The target is the His-Xaa-Ser system protein HxsD from Xanthomonadales.

Target sequence: MAPIRLSMDAGFFSAEVIARTAHRYTDHFFVELTSSDDVHVVTLTPKRDEVDSTSIEGRFRNDALDERLRERIRAETADLQVSLVQSALRQAMPTGPES

Starting nanobody, numbered sequentially like the target: EVQLQASGGGLVQPGGSLRLSCAASGITVSTALMSWYRQAPGKQREVVATITKRGTPHYQDSVEGRFTISRDMAKNTVYLQMNSLKPEDTAVYFCNAQEYEPIPAEYWGQGTQVTVSS

A model of the two together, with the target as the first chain:
């Protein structure tokens, strides 16, 4: 079965984003990821002849954009969680020598 | 409007050479991920070479050592020098550009046919 190969900008897409995107495809494709300085190369090989490979390049790129948005949301949520913990810790700490 | 004008294809004997050109307008080749893809009859399109924004080349294993991707920033053009051509290199070759700022966009040139035949 013929593989589908595409390159993705590593400055824009993190390796984690590409890996998470690729996980969506492992049901029906063998996935190989090759990462270097500024590029990720994704190779998708259908596991069976009947697997529909039509438009897979476009779907993968769109899914990667979605995973990048999810990554940003996860980072913003984690920052909020850290801020809430730090605020709680500051409330629990002594306020100075008179206290 | 972004345009990618691919040229330089043709018919060549095994062991021969061709140079493909991708003249870009509407984008600057140094601010985009520039790639050459190929699609052989009955096969899926595959990346064969990429030049990053920093100018670092990357190649598919089957063409490494035979193909060289480069760019000329004064002409805003990306090249693919193809040496030691084999019949399995026969395909339509496409220039591709990916930009992500301010809005993600991908652009394709029209294909140029490369035929390697005895």
């Amino acid at each position: 079965m013929a593989p589908i190969r595409l390159s993705m900008d590593a400055g824009f897409f993190s390796a984690e984003v590409i890996a998470r995107t690729a996980h969506r495809y492992t049901d029906h494709f063998f996935v190989e990821l090759t990462s270097s300085d500024d590029v990720h190369v994704v190779t998708l090989t259908p596991k069976r002849d009947e697997v529909d490979s039509t438009s897979i390049e476009g779907r993968f790129r769109n899914d990667a954009l979605d995973e990048r948005l999810r990554e940003r949301i996860r980072a913003e949520t984690a920052d909020l969680q850290v801020s809430l913990v730090q605020s709680a810790l500051r409330q629990a700490m002594p306020t100075g020598p008179e206290s | 409007e972004v345009q990618l004008q691919a040229s330089g294809g043709g018919l060549v004997q095994p062991g021969g050479s061709l140079r493909l050109s991708c003249a870009a307008s509407g984008i600057t080749v140094s601010t985009a991920l520039m790639s050459w893809y190929r699609q052989a009859p009955g096969k899926q399109r595959e990346v064969v070479a990429t030049i990053t924004k920093r100018g670092t080349p990357h190649y598919q294993d089957s063409v490494e050592g035979r193909f060289t991707i480069s760019r000329d920033m004064a002409k805003n053009t990306v090249y693919l020098q193809m040496n030691s051509l084999k019949p399995e290199d026969t395909a339509v070759y496409f220039c591709n550009a990916q930009e992500y700022e301010p809005i993600p966009a991908e652009y394709w040139g029209q294909g140029t046919q490369v035929t390697v035949s005895s």

Every effect described here rests on a computer's assessment of a predicted interface, so neither structures nor outcomes were measured.

## Step 1: K53->T + Y100->D

In the binder's CDR2, K53 formed a salt bridge with target D9, while Y100 in CDR3 lay against target D9, F12 and F13. The variant ranked far lower than the starting design, which remained the current lead. No reliable binding mode emerged. Removing a positive charge and adding a negative one near D9 may have been unfavorable, as may losing the ring.

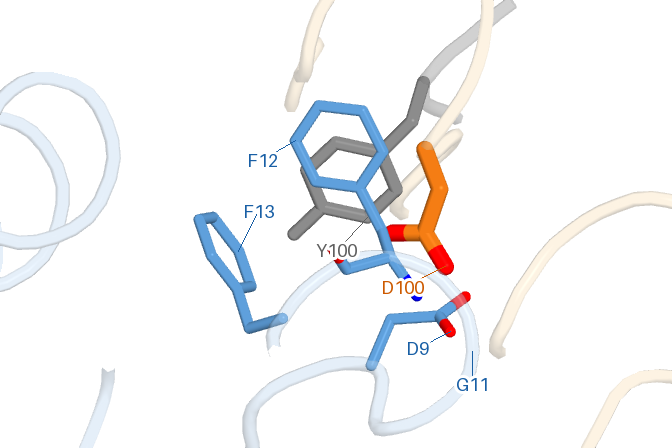
Y100->D is laid onto the earlier pose near target D9, F12 and F13, with the old side chain gray, the new one orange and target residues blue. These views use one predicted model apiece and draw its polar contacts as dashes; a bond that most other predictions lack is treated as absent in the text.

## Step 2: H58->K + Y100->R

The binder's H58, in CDR2, hydrogen-bonded to target S36 and touched V39; Y100 again supplied the contacts with target D9, F12 and F13. These substitutions were expected to reduce affinity sharply, and the model could not place the binder with confidence. Two flexible cations may have been poor replacements for rings resting on nonpolar side chains.

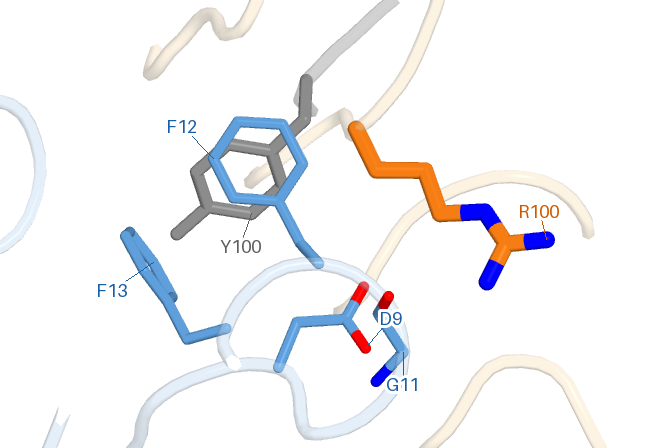
Y100->R is shown with target D9, F12 and F13.

## Step 3: Y100->E + E101->Y

This step exchanged neighbors in CDR3: Y100, on the target's D9, F12 and F13, and E101, which had no consistent contact. The design ranked higher and became the current lead.

E100 still touched target F12 and formed a salt bridge with the helix residue R61, while Y101 also settled against F12. The exchange plausibly satisfied a charge while keeping a ring on the aromatic patch. Binder R45 gained a backbone hydrogen bond with target R5, although binder Y37 and E106 lost their polar links to R61.

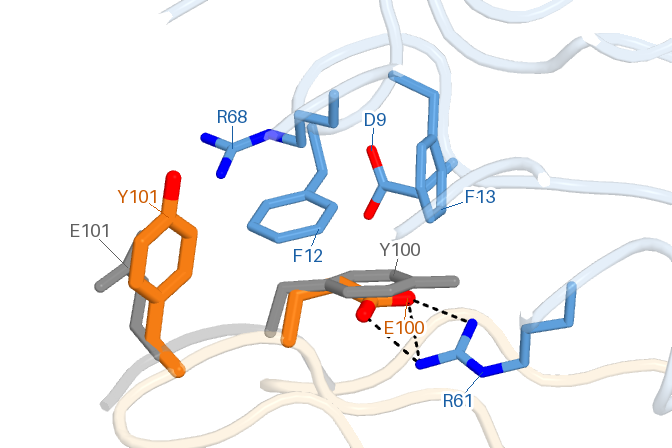
Y100->E + E101->Y is shown with target D9, F12, F13 and R61.

## Step 4: L33->Q + S35->Y

In CDR1 of the current lead, L33 touched target D9 and S35 hydrogen-bonded to S7 on the target's strand. A large drop in predicted affinity followed, with no trustworthy pose. Tyrosine may have been too bulky for the serine's place, and glutamine removed a hydrophobic side chain next to it.

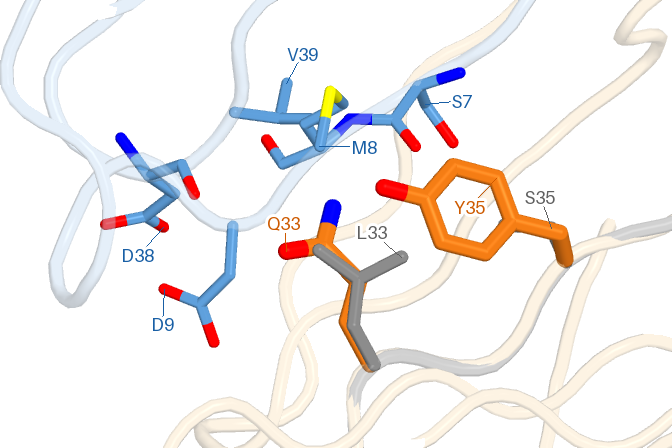
L33->Q + S35->Y is overlaid on the earlier pose beside target S7, M8 and D9.

## Step 5: S35->D + T50->M

Binder S35 and the CDR2 residue T50 both hydrogen-bonded to target S7. Replacing them ranked far below the current lead and left the binding mode uncertain. Small hydroxyl groups probably suit this site better than a partly buried charge or a long nonpolar chain.

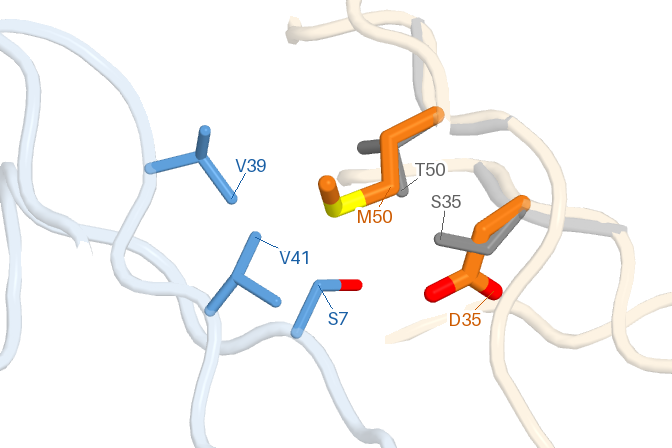
S35->D + T50->M is placed on the earlier pose near target S7, V39 and V41.

## Step 6: E100->Y + A105->G

In CDR3, E100 touched target F12 and paired with R61, which A105 only grazed. The variant ranked lower and was set aside.

Y100 regained target D9, F12 and F13, but the salt bridge was gone and G105 made no lasting contact. The hydrogen bonds from binder S35 to target S7 and from binder R45 to target R5 also disappeared. This suggested that glutamate was useful at position 100, although glycine may also have loosened the loop.

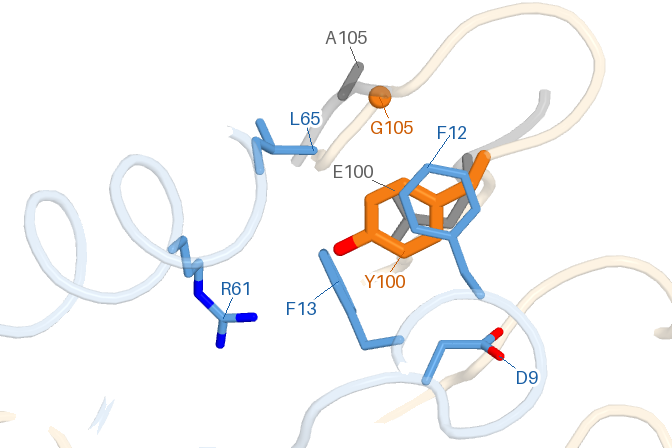
E100->Y + A105->G is shown with target D9, F12, F13 and R61.

## Step 7: P104->I + E106->L

Further along CDR3, P104 rested on target F12 and L65, and E106 lay against R61. The pair was expected to reduce affinity greatly. No dependable pose was found; the loop may have needed proline's rigidity, or an acidic neighbor for R61, more than extra hydrophobic surface.

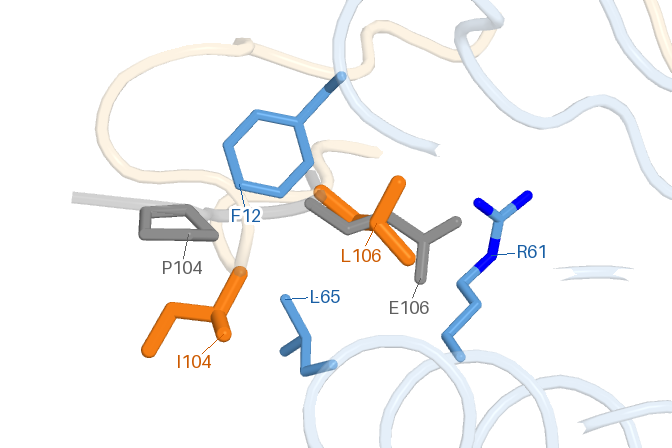
P104->I + E106->L is shown with target F12, R61 and L65.

## Step 8: T31->D + L33->F

Both positions lay in CDR1, where T31 had no regular contact and L33 touched only target D9. These substitutions were expected to enhance affinity, and both were carried forward in the current lead.

F33 spread across target S7, M8, D9 and V39, whereas D31 stayed out of contact. Broader coverage of the strands by the ring was the likelier explanation, though it was not tested alone. Binder W108 also reached target E57, while binder T52 lost its hydrogen bond to target D38.

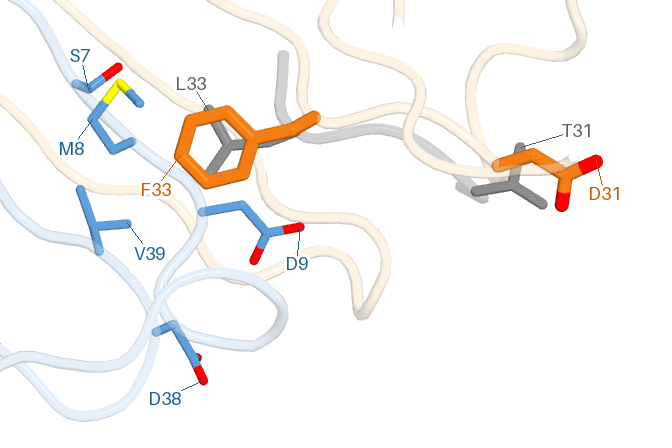
T31->D + L33->F is shown with target S7, M8, D9 and V39.

## Step 9: H58->K + Q98->D

Binder H58 touched target V39, and Q98 in CDR3 hydrogen-bonded to target R61 and the backbone of S7. The result ranked much lower, without a convincing pose. Aspartate is shorter than glutamine and lacks its amide donor, so the backbone bond was probably at risk. H58->K, also present in step 2, was another suspect.

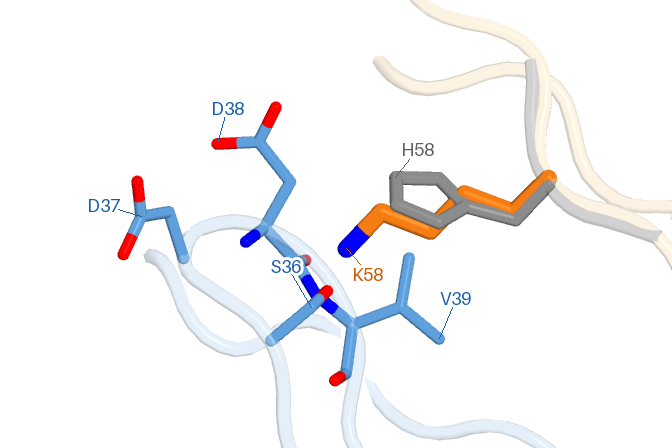
H58->K is laid onto the earlier pose near target S36, D38 and V39.

## Step 10: Q98->S + E99->Y

Besides the bonds from binder Q98 to target S7 and R61, this step involved CDR3 residue E99, which had a backbone hydrogen bond with R61. Predicted affinity fell steeply, and the binder's placement became unreliable. Serine may have been too short to reach Q98's partners, and tyrosine took away a negative charge near R61.

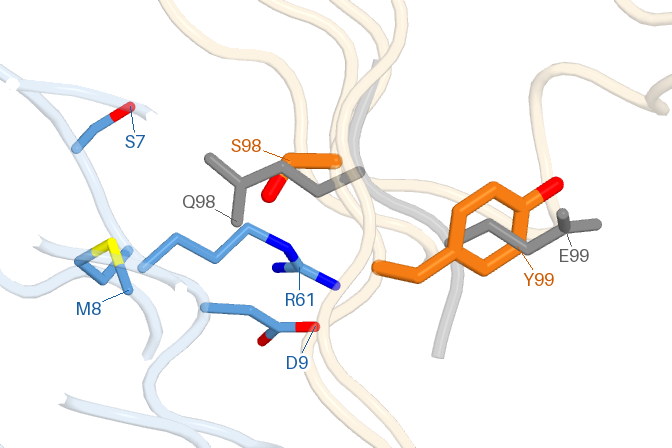
Q98->S + E99->Y is overlaid on the earlier pose beside target S7, M8, D9 and R61.

## Step 11: T52->L + E106->I

T52 in CDR2 only brushed target D38 and V39, while binder E106 lay against target R61. This design ranked far beneath the current lead and yielded no credible pose. As in step 7, a hydrophobic residue at 106 may have suited the arginine poorly, though leucine could also have crowded position 52.

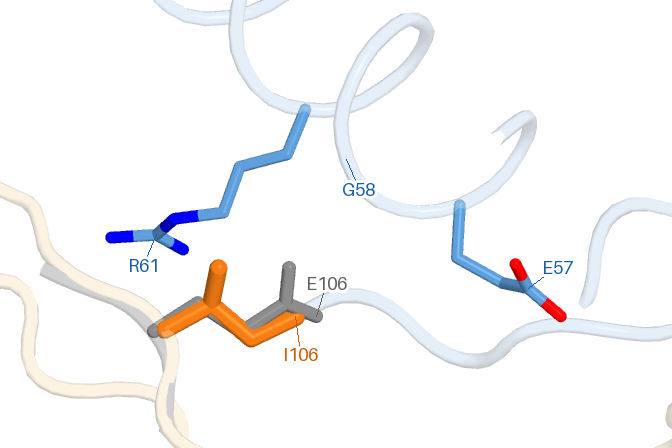
E106->I is placed on the earlier pose near target E57, G58 and R61.

## Step 12: T56->P + P104->L

T56 in CDR2 hydrogen-bonded to target D38, and binder P104 touched target L65. The substitutions were expected to reduce affinity by a wide margin, and the model settled on no clear pose. Adding proline to one loop and removing it from another could have distorted either backbone.

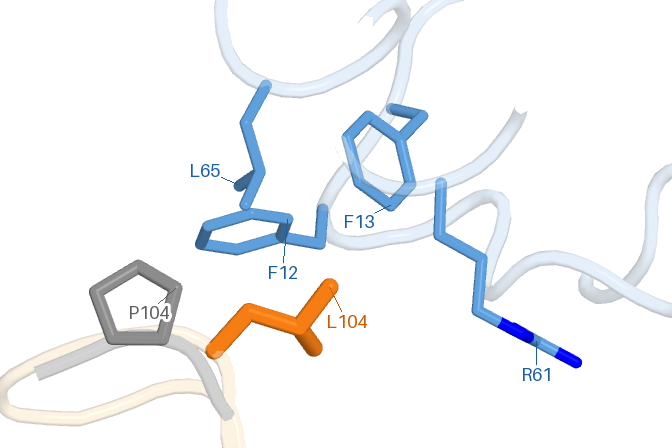
P104->L is shown with target F12, F13, R61 and L65.

## Step 13: P104->S + E106->Q

Binder P104 and E106 met the target's helix at L65 and R61, respectively. With polar, uncharged replacements, the design ranked far lower.

S104 kept the L65 contact, but Q106 only skimmed target E57 and R61. Despite some new contacts elsewhere, binder S35 and Y37 lost their hydrogen bonds to target S7, and Y37 left L6. Changes in CDR3 thus appeared to unsettle the pairing along the target's strand.

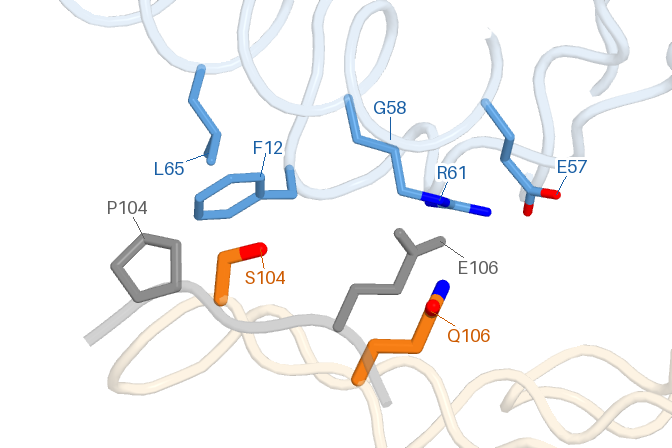
P104->S + E106->Q is shown with target E57, R61 and L65.

## Step 14: F33->E + E99->M

Binder F33 covered target S7, M8, D9 and V39, and E99 had its backbone bond with target R61. A large loss of affinity was predicted, with no well-defined pose. Glutamate at 33 would give up the ring's packing and bring a like charge toward D9; methionine's share was unclear.

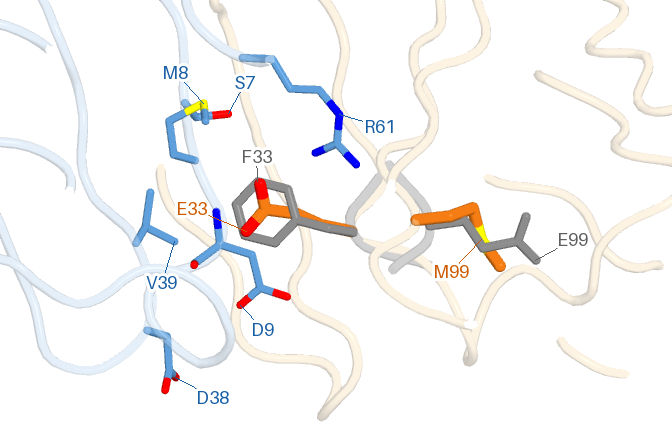
F33->E + E99->M is laid onto the earlier pose near target S7, M8, D9, V39 and R61.

## Step 15: F33->L + E100->Y

This step restored two starting residues. Binder F33 covered target S7, M8, D9 and V39, while E100 touched F12 and paired with R61, though close to the like charge of D9. The reversion ranked much lower than the current lead.

L33 reached only target S7 and D9, and Y100 returned to D9, F12 and F13 with no salt bridge. As in step 6, the hydrogen bonds of binder S35 and R45 were lost. The phenylalanine and glutamate together seemed to support the strand contacts.

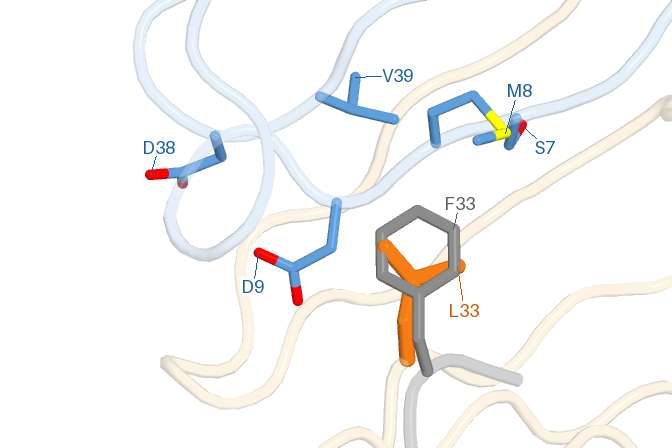
F33->L is shown with target S7, M8, D9 and V39.

## Step 16: T56->I + E99->D

Binder T56 hydrogen-bonded to target D38, and E99 had a backbone hydrogen bond with target R61. The variant ranked higher, and the current lead took on both substitutions.

I56 packed against D38, while D99 had no persistent contact. Binder P104 regained target F12, and E100 no longer sat close to target D9, but the K53 salt bridge to D9 and the Q98 bond to R61 were lost. A shift in CDR3 may have eased charge repulsion, though the contacts did not fully explain the gain.

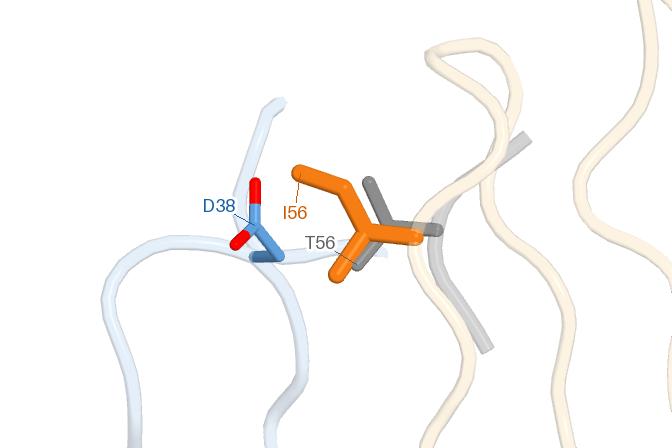
T56->I is shown with target D38.

## Step 17: T50->H + Q98->S

Binder T50 hydrogen-bonded to target S7, and Q98 to that residue's backbone. The pair was expected to reduce affinity severely, leaving no secure pose. Histidine may have crowded the site, while serine, as in step 10, was probably too short.

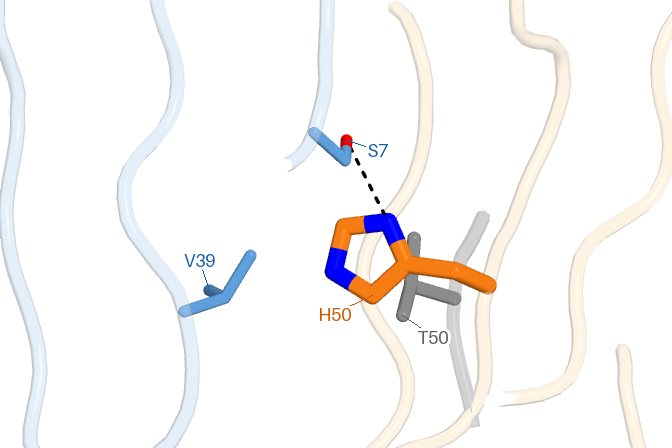
T50->H is shown with target S7 and V39.

## What the predictions favor

The best design came from step 16 and carried T31->D + L33->F + T56->I + E99->D + Y100->E + E101->Y. It ranked far above the start, with a confidently predicted interface.

Final sequence: EVQLQASGGGLVQPGGSLRLSCAASGITVSDAFMSWYRQAPGKQREVVATITKRGIPHYQDSVEGRFTISRDMAKNTVYLQMNSLKPEDTAVYFCNAQDEYPIPAEYWGQGTQVTVSS

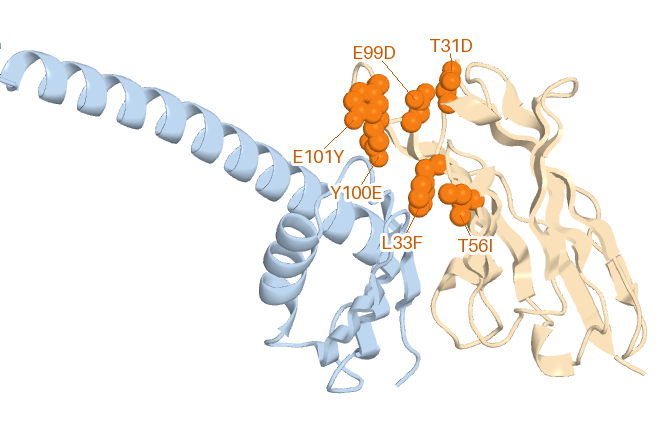
The final complex is shown with the target pale blue, the binder pale orange and side chains that differ from the start as orange spheres.

The modelled interface centered on the target's strand around R5, L6 and S7. Binder framework residues R45 and V47 paired with the R5 backbone, Y37 packed on L6, and E46 and R45 formed salt bridges with target R5 and E57, respectively; none was varied. Around target S7, the predictions favored small hydroxyl residues at binder positions 35 and 50, glutamine at 98, and phenylalanine at 33 extending over M8, D9 and V39. Binder I56 and H58 covered target D38 and V39.

At the target's helix and aromatic loop, they favored glutamate at binder position 100, paired with R61 and introduced alongside Y101, proline at 104 against F12 and L65, and glutamate at 106 beside R61.

Substitutions were always made in pairs, so individual effects remain inferred. With that caveat, the predictions argue against bulk or charge at binder positions 35 and 50, a polar residue at 33, lysine at 58, shortening Q98, replacing P104, and removing the acids at 99, 100 and 106.